# Side-chain changes in a minibinder against excisionase DUF1233

The target, excisionase DUF1233 from Betaproteobacteria: MDDIVTLPVKWVRADAYCRLTGEPMEAVLKRAQDGIWAAGKHYKRTGPRTLWINLIEATKWVDQQPHVESSFPRGSKSGSGNTAAA

The starting design, a 91-residue minibinder: SNNDEAIDRRIREIILSILVDILEAQERREAEGGGETGAEIMRRVMAKAVRKHRDYIRTGRFARLARDLLGEILSPSQLRFFFRLVREGLQ

A model of the two together, with the target as the first chain:
């Protein structure tokens, strides 16, 4: 048996996921709450305070999301009609 | 500073890509019934990552951040193997 071969990293604690990716915990929780991420696929709970993120599925999901140029607070640009809808 | 934050962000991205590439390769091998071991996958992925990101991976900042982040995810033996592969790729 080779424990180096079998990385247990597919399911990581949500806090570790956030440190790895730089994503805020609030974003992760909202995806789970809103059904954007599916239980058993992108995340799972093994207890009331124990949230795990599937690193493979979470990163696949991020890779599939379109680039959005207005990711920062530019609320006034909704009427300017530039290239991005955001 | 903005430069320090950008460097740390890039290092985190590199670490994440290495983990994901290893996991994806493991999934493909399970689906196809391949004979490549996890160690062989990890060596292959690490060699490619070091060639691609040498300037970041060779720094002490990379080593410190990788220990910090991966120490919560990998076992001590897995972490030692990870850094052995880093050293091999930098030689």

The site combines the target's largely nonpolar N-terminal stretch, Met1 to Lys10, with a strand carrying Val12 and Arg13 and two helical patches. One patch presents target Ala16, Arg19 and Leu20, and the other target Leu55, Ile56 and Thr59. The starting binder meets this surface mainly through helices 1, 3 and 4.

All structures and binding effects here are computed estimates that experiments would need to confirm. Each variant makes one mutation in the baseline, meaning the best design so far. Residues belong to the binder unless labelled as the target's.

1. Ile22Tyr, in helix 1, produces essentially unaltered predicted binding. Isoleucine has no steady contact, whereas tyrosine lies against target Leu7 and hydrogen-bonds to its backbone. Met42 also gains contact with that leucine. The added contacts bring no clear advantage, and Ile22 stays.

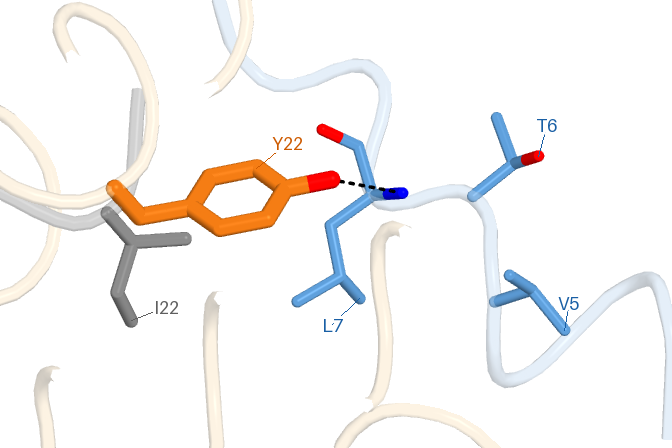
Ile22Tyr beside target Val5, Thr6 and Leu7, with the old side chain gray, the new one orange and target residues blue. Here and below, any dashes link polar atoms that lie close in one sampled model; the text goes by what most predictions agree on, which may be fewer bonds.

2. Gln26Met, also in helix 1, appears inconsequential for modelled binding. Glutamine hydrogen-bonds to the backbone of target Val5, while methionine rests against target Thr6 and Pro8. The new packing may roughly repay the lost hydrogen bond. The baseline keeps Gln26.

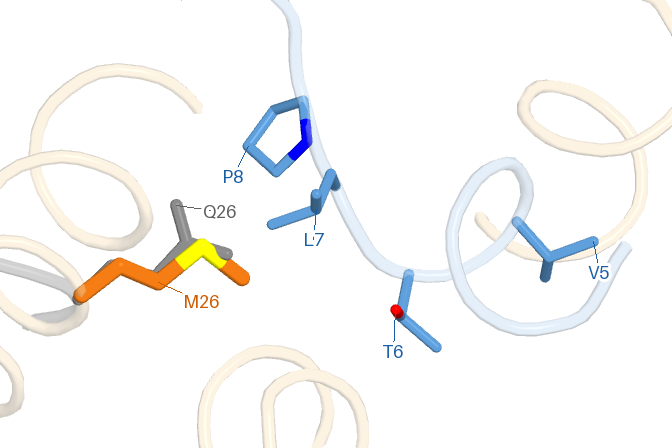
Gln26Met with target Val5, Thr6, Leu7 and Pro8.

3. With Arg12Val in helix 1, the binder is predicted to underperform the baseline by a wide margin. Arginine only grazes target Arg19 and Leu20, yet the valine variant cannot be placed reliably on the target. Such light contacts do not explain the loss, though valine's low helix propensity may contribute.

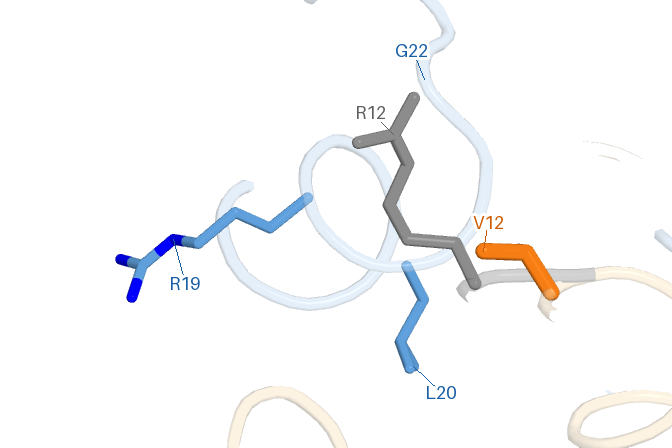
Arg12Val near target Arg19, Leu20 and Gly22.

4. With Leu19Gln introduced in helix 1, computed affinity falls sharply. Leucine touches target Leu20 and Leu55, spanning the two helical patches, and the glutamine variant has no dependable bound structure. A polar amide is probably costly to bury between these hydrocarbon side chains, which offer it no hydrogen bonds.

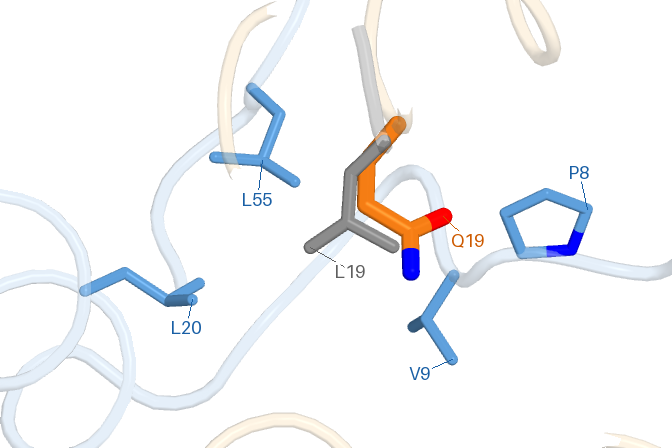
Leu19Gln among target Pro8, Val9, Leu20 and Leu55.

5. In silico, the affinity of the Gln78Asn variant declines relative to the baseline. From helix 4, glutamine packs against target Ile4 and Leu7. Asparagine, one methylene shorter, only brushes them and target Thr6, and Glu27 loses its contact with target Ile56. Since the amide is retained, reach seems to be what matters.

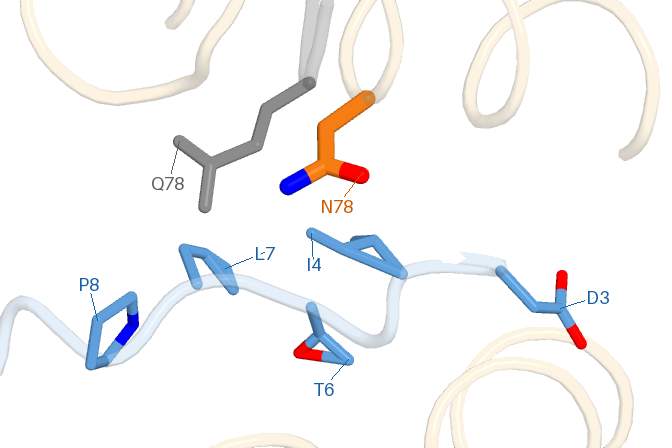
Gln78Asn alongside target Ile4, Thr6 and Leu7.

6. Glu27Met, in helix 1, produces much weaker predicted binding. Glutamate lies against target Ile56 and forms a salt bridge with target Lys60, although it is also near the like-charged target Glu57. With methionine, the binding arrangement becomes uncertain. The salt bridge may be worth more than relief from that repulsion.

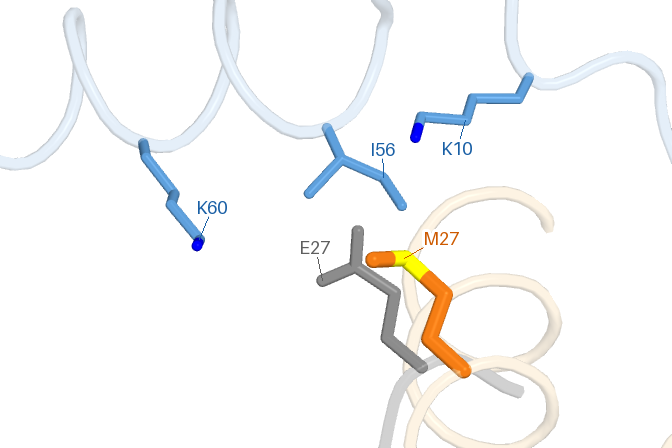
Glu27Met with target Lys10, Ile56 and Lys60.

7. Gly38Val, in helix 2, appears to make little difference to predicted binding. Glycine scarcely meets target Val5, while valine contacts target Val5, Thr6 and Leu7. There seems to be room for a side chain here but little reward for it, so the starting design remains the baseline.

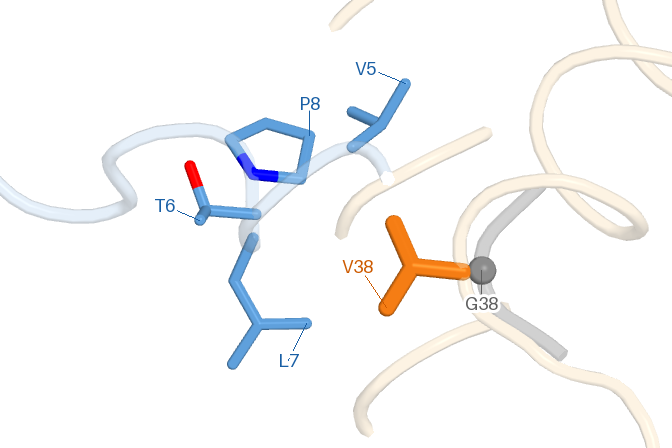
Gly38Val beside target Val5, Thr6, Leu7 and Pro8.

8. With Leu16Thr in helix 1, the binder is predicted to outperform the baseline. Leucine packs against target Thr59, whereas threonine only skims target Leu20, Thr21, Leu55 and Thr59. Nearby, however, Arg12 gains a hydrogen bond to the backbone of target Arg19, and both Arg12 and Ile15 settle against target Leu20. The smaller residue may let this part of the helix seat better. Thr16 is carried forward.

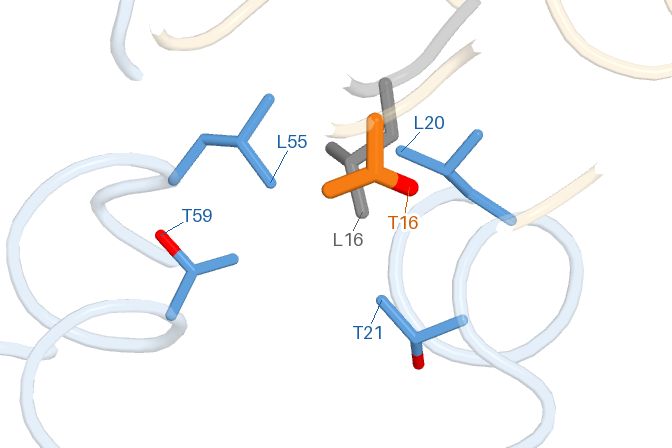
Leu16Thr among target Leu20, Thr21, Leu55 and Thr59.

9. With Glu27Leu introduced, modelled affinity drops steeply. In the current baseline, glutamate still touches target Ile56, but its salt bridge is with target Lys10. The leucine variant yields no trustworthy complex. Leucine and methionine both remove the charge, suggesting that this position needs to pair with a target lysine.

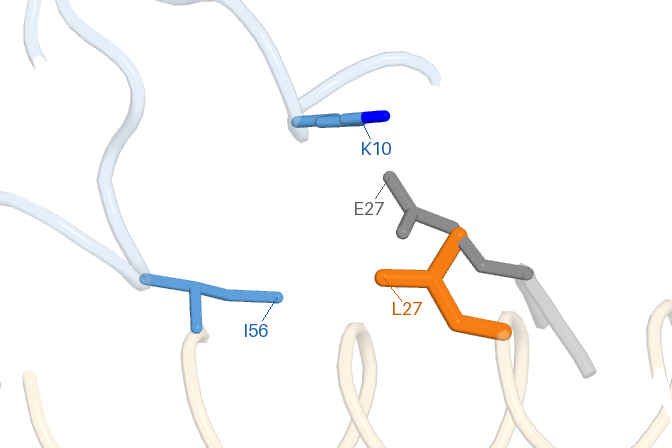
Glu27Leu next to target Lys10 and Ile56.

10. The computed affinity of the Leu19Val variant falls far below the baseline. Leucine now contacts target Pro8 and Leu55, and with valine the binder's placement is unresolved. Being nonpolar is evidently not enough here: valine is shorter and branches nearer the backbone, so it probably fills the space poorly.

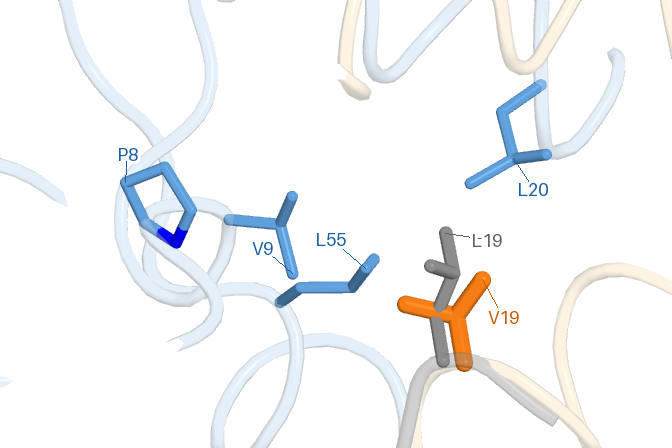
Leu19Val with target Pro8, Val9, Leu20 and Leu55.

11. Ile15Leu, in helix 1, produces tighter predicted binding. Isoleucine rests on target Leu20 and leucine touches it only lightly, so the contacts do not explain the gain. Leucine's stronger preference for helices is one possible reason. Leu15 joins Thr16 in the baseline.

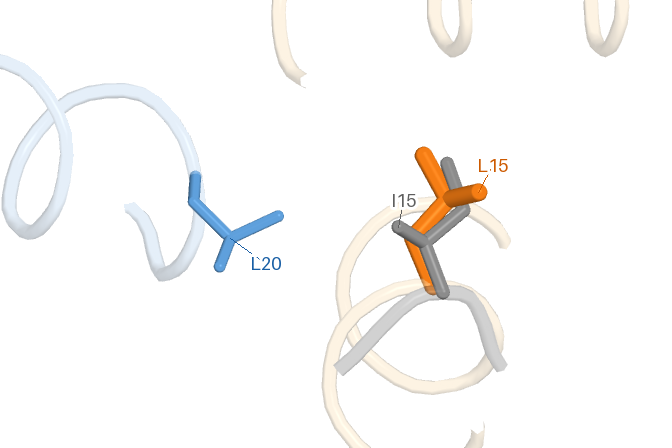
Ile15Leu beside target Leu20.

12. Leu69Phe, in helix 3, appears highly detrimental to modelled binding. Both side chains pack against target Arg19 and Leu20, but the surroundings shift. Ile73 loses target Leu20 as Leu19 gains it, Arg12 reaches target Gly22, and Phe81 moves from target Val5 to Ile4. The bulky ring may disturb the fit of its neighbours.

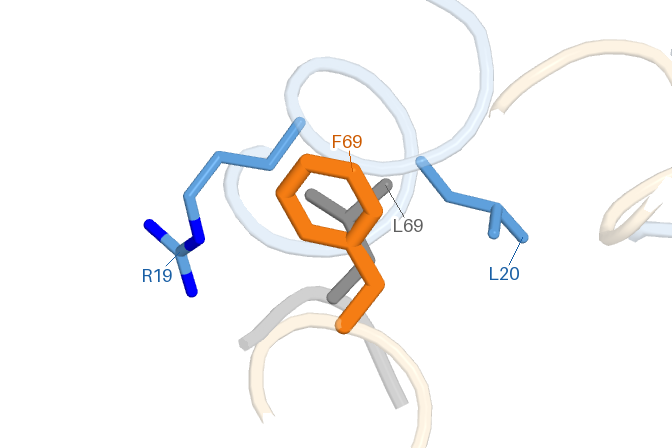
Leu69Phe against target Arg19 and Leu20.

13. With Leu74Lys, in the loop after helix 3, the binder is expected to fall well short of the baseline. Leucine contacts target Pro8, while lysine contacts target Leu7. Ile73 loses target Val12 and Leu20, although Leu19, Leu23 and Gln78 gain packing. A charge in these nonpolar surroundings may be unfavorable and may unseat the adjacent isoleucine.

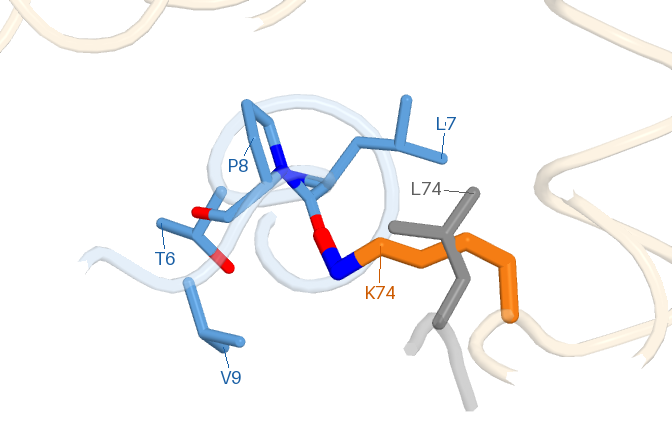
Leu74Lys near target Thr6, Leu7, Pro8 and Val9.

14. With Met42Ile introduced in helix 2, predicted affinity falls. Methionine lightly touches target Val5, Thr6 and Leu7. Isoleucine packs against target Val5 alone, and Glu27 loses contact with target Ile56. The flexible, unbranched methionine may adapt better to this stretch of the target.

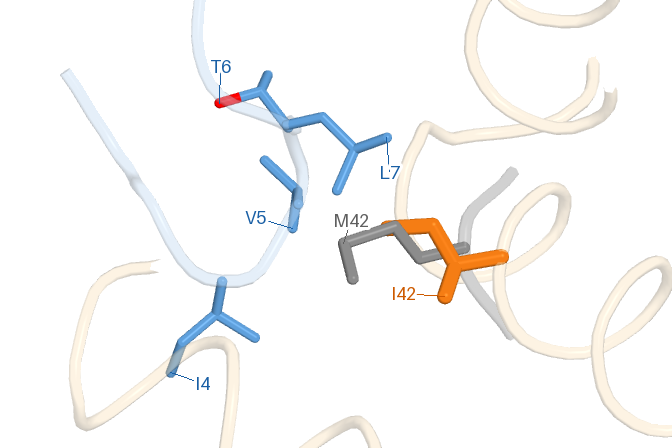
Met42Ile with target Ile4, Val5, Thr6 and Leu7.

15. In silico, the Ile22Gln variant loses affinity relative to the baseline. Isoleucine by now rests on target Leu7, as does glutamine. Leu23 and Ile73 even gain target Val9, and Phe81 gains target Ile4, so the contacts alone do not account for the decline. Since tyrosine is tolerated in the starting design, a substantial nonpolar surface may be what suits this position.

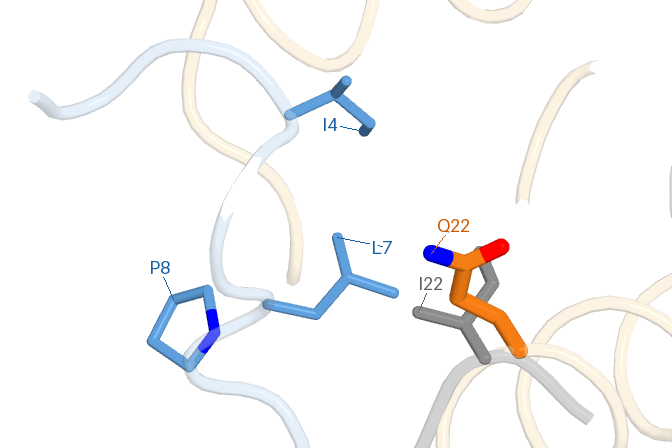
Ile22Gln beside target Ile4, Leu7 and Pro8.

16. Leu70Val, in helix 3, leaves predicted binding about the same. Either residue makes only glancing contact with target Leu20, and Ile22 loses its packing against target Leu7 without apparent cost. Position 70 seems peripheral to the interface, and the baseline keeps leucine.

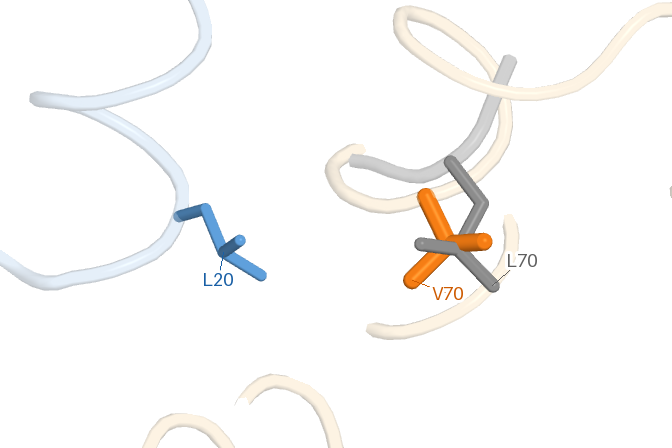
Leu70Val near target Leu20.

17. Arg12Gln appears detrimental to computed binding. Glutamine preserves the hydrogen bond to the backbone of target Arg19 but lacks arginine's packing against target Leu20. Glu72 also stops packing against target Arg19. Taken with the valine variant, this suggests that arginine's long stem and polar tip are both useful.

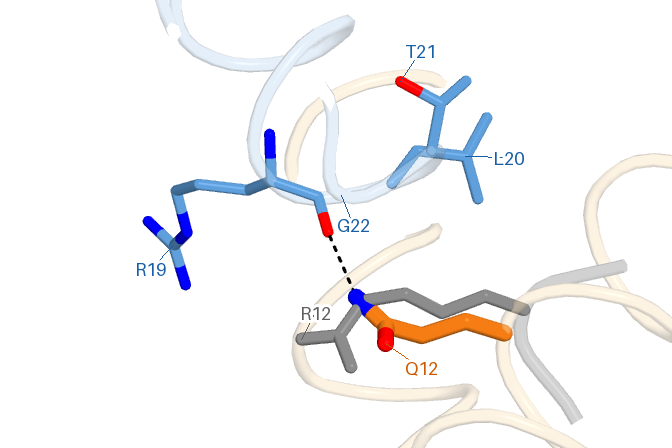
Arg12Gln with target Arg19, Leu20, Thr21 and Gly22.

18. With Leu23Ala in helix 1, the binder is predicted to surpass the baseline. Leucine contacts target Pro8, Lys10, Leu55 and Ile56, while alanine sits against target Val9, Lys10 and Ile56. Ile22 gains target Val9, Glu27 packs against target Lys10, and Gly38 forms a backbone-to-backbone hydrogen bond with target Val5. Ile73 gives up target Leu20, and Phe81 gives up target Val5. Removing bulk probably permits a closer fit, and Ala23 is carried forward.

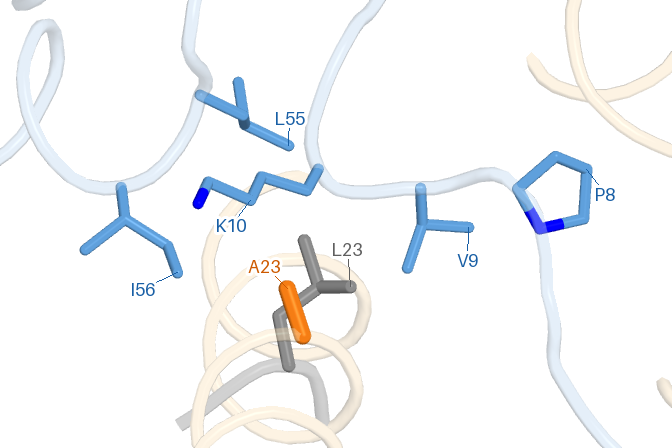
Leu23Ala among target Pro8, Val9, Lys10, Leu55 and Ile56.

19. With Leu19Ile introduced, computed affinity falls greatly. Both isomers contact target Val9 and Leu55. However, Gly38 loses its hydrogen bond with target Val5 and Phe81 loses target Met1, even as Thr16 and Ile73 gain target Leu20 and Gln78 gains target Ile4. Branching beside the backbone, as in valine, may alter how the whole binder sits. Leu19 stays.

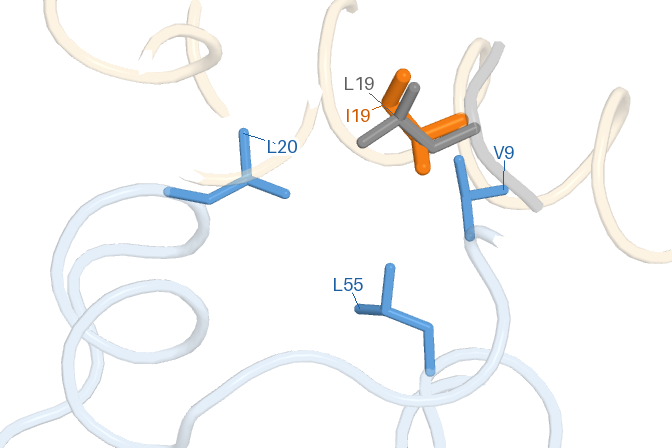
Leu19Ile with target Val9, Leu20 and Leu55.

The best design combines Ile15Leu, Leu16Thr and Leu23Ala and is predicted to bind far better than the start, with a confidently modelled interface.

Its sequence: SNNDEAIDRRIREILTSILVDIAEAQERREAEGGGETGAEIMRRVMAKAVRKHRDYIRTGRFARLARDLLGEILSPSQLRFFFRLVREGLQ

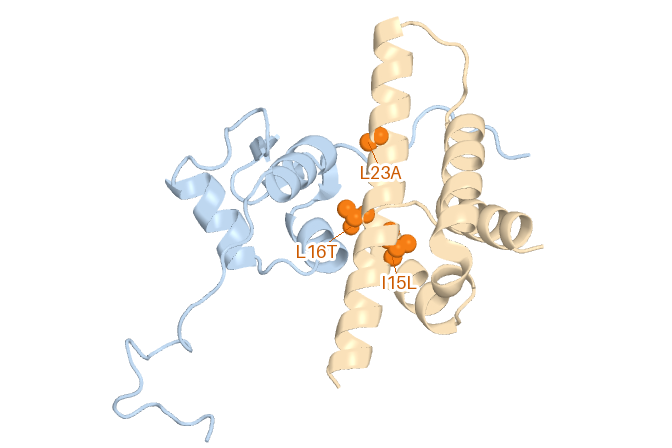
The final complex, with the target pale blue, the binder pale orange and the side chains changed by Ile15Leu, Leu16Thr and Leu23Ala as orange spheres.

Against this target, the predictions favor a closely fitted helix 1 centred on Leu19, which meets target Val9 and Leu55. Polar, shorter and differently branched replacements there all fare much worse. Around it, they prefer the smaller Thr16 and Ala23, leucine over isoleucine at 15, and a largely nonpolar residue at 22. They also favor charged residues on either side: Arg12 reaching the backbone of target Arg19, and Glu27 pairing with target Lys10.

Beyond helix 1, Leu69 and Ile73 cover the patch from target Val12 to Leu20, and Glu72 forms salt bridges with target Arg13 and Arg19. The target's N-terminal stretch is held by Gln26, Arg29, Met42, Gln78, Phe81 and the backbones of Gly38 and Ala39, though several of these roles rest on modelled contacts alone. The predictions argue against a nonpolar residue at 27, isoleucine at 42, an aromatic ring at 69, lysine at 74 and shorter side chains at 12 or 78. Overall, they favor side chains that let the whole interface settle, even when the mutated residue itself touches the target less.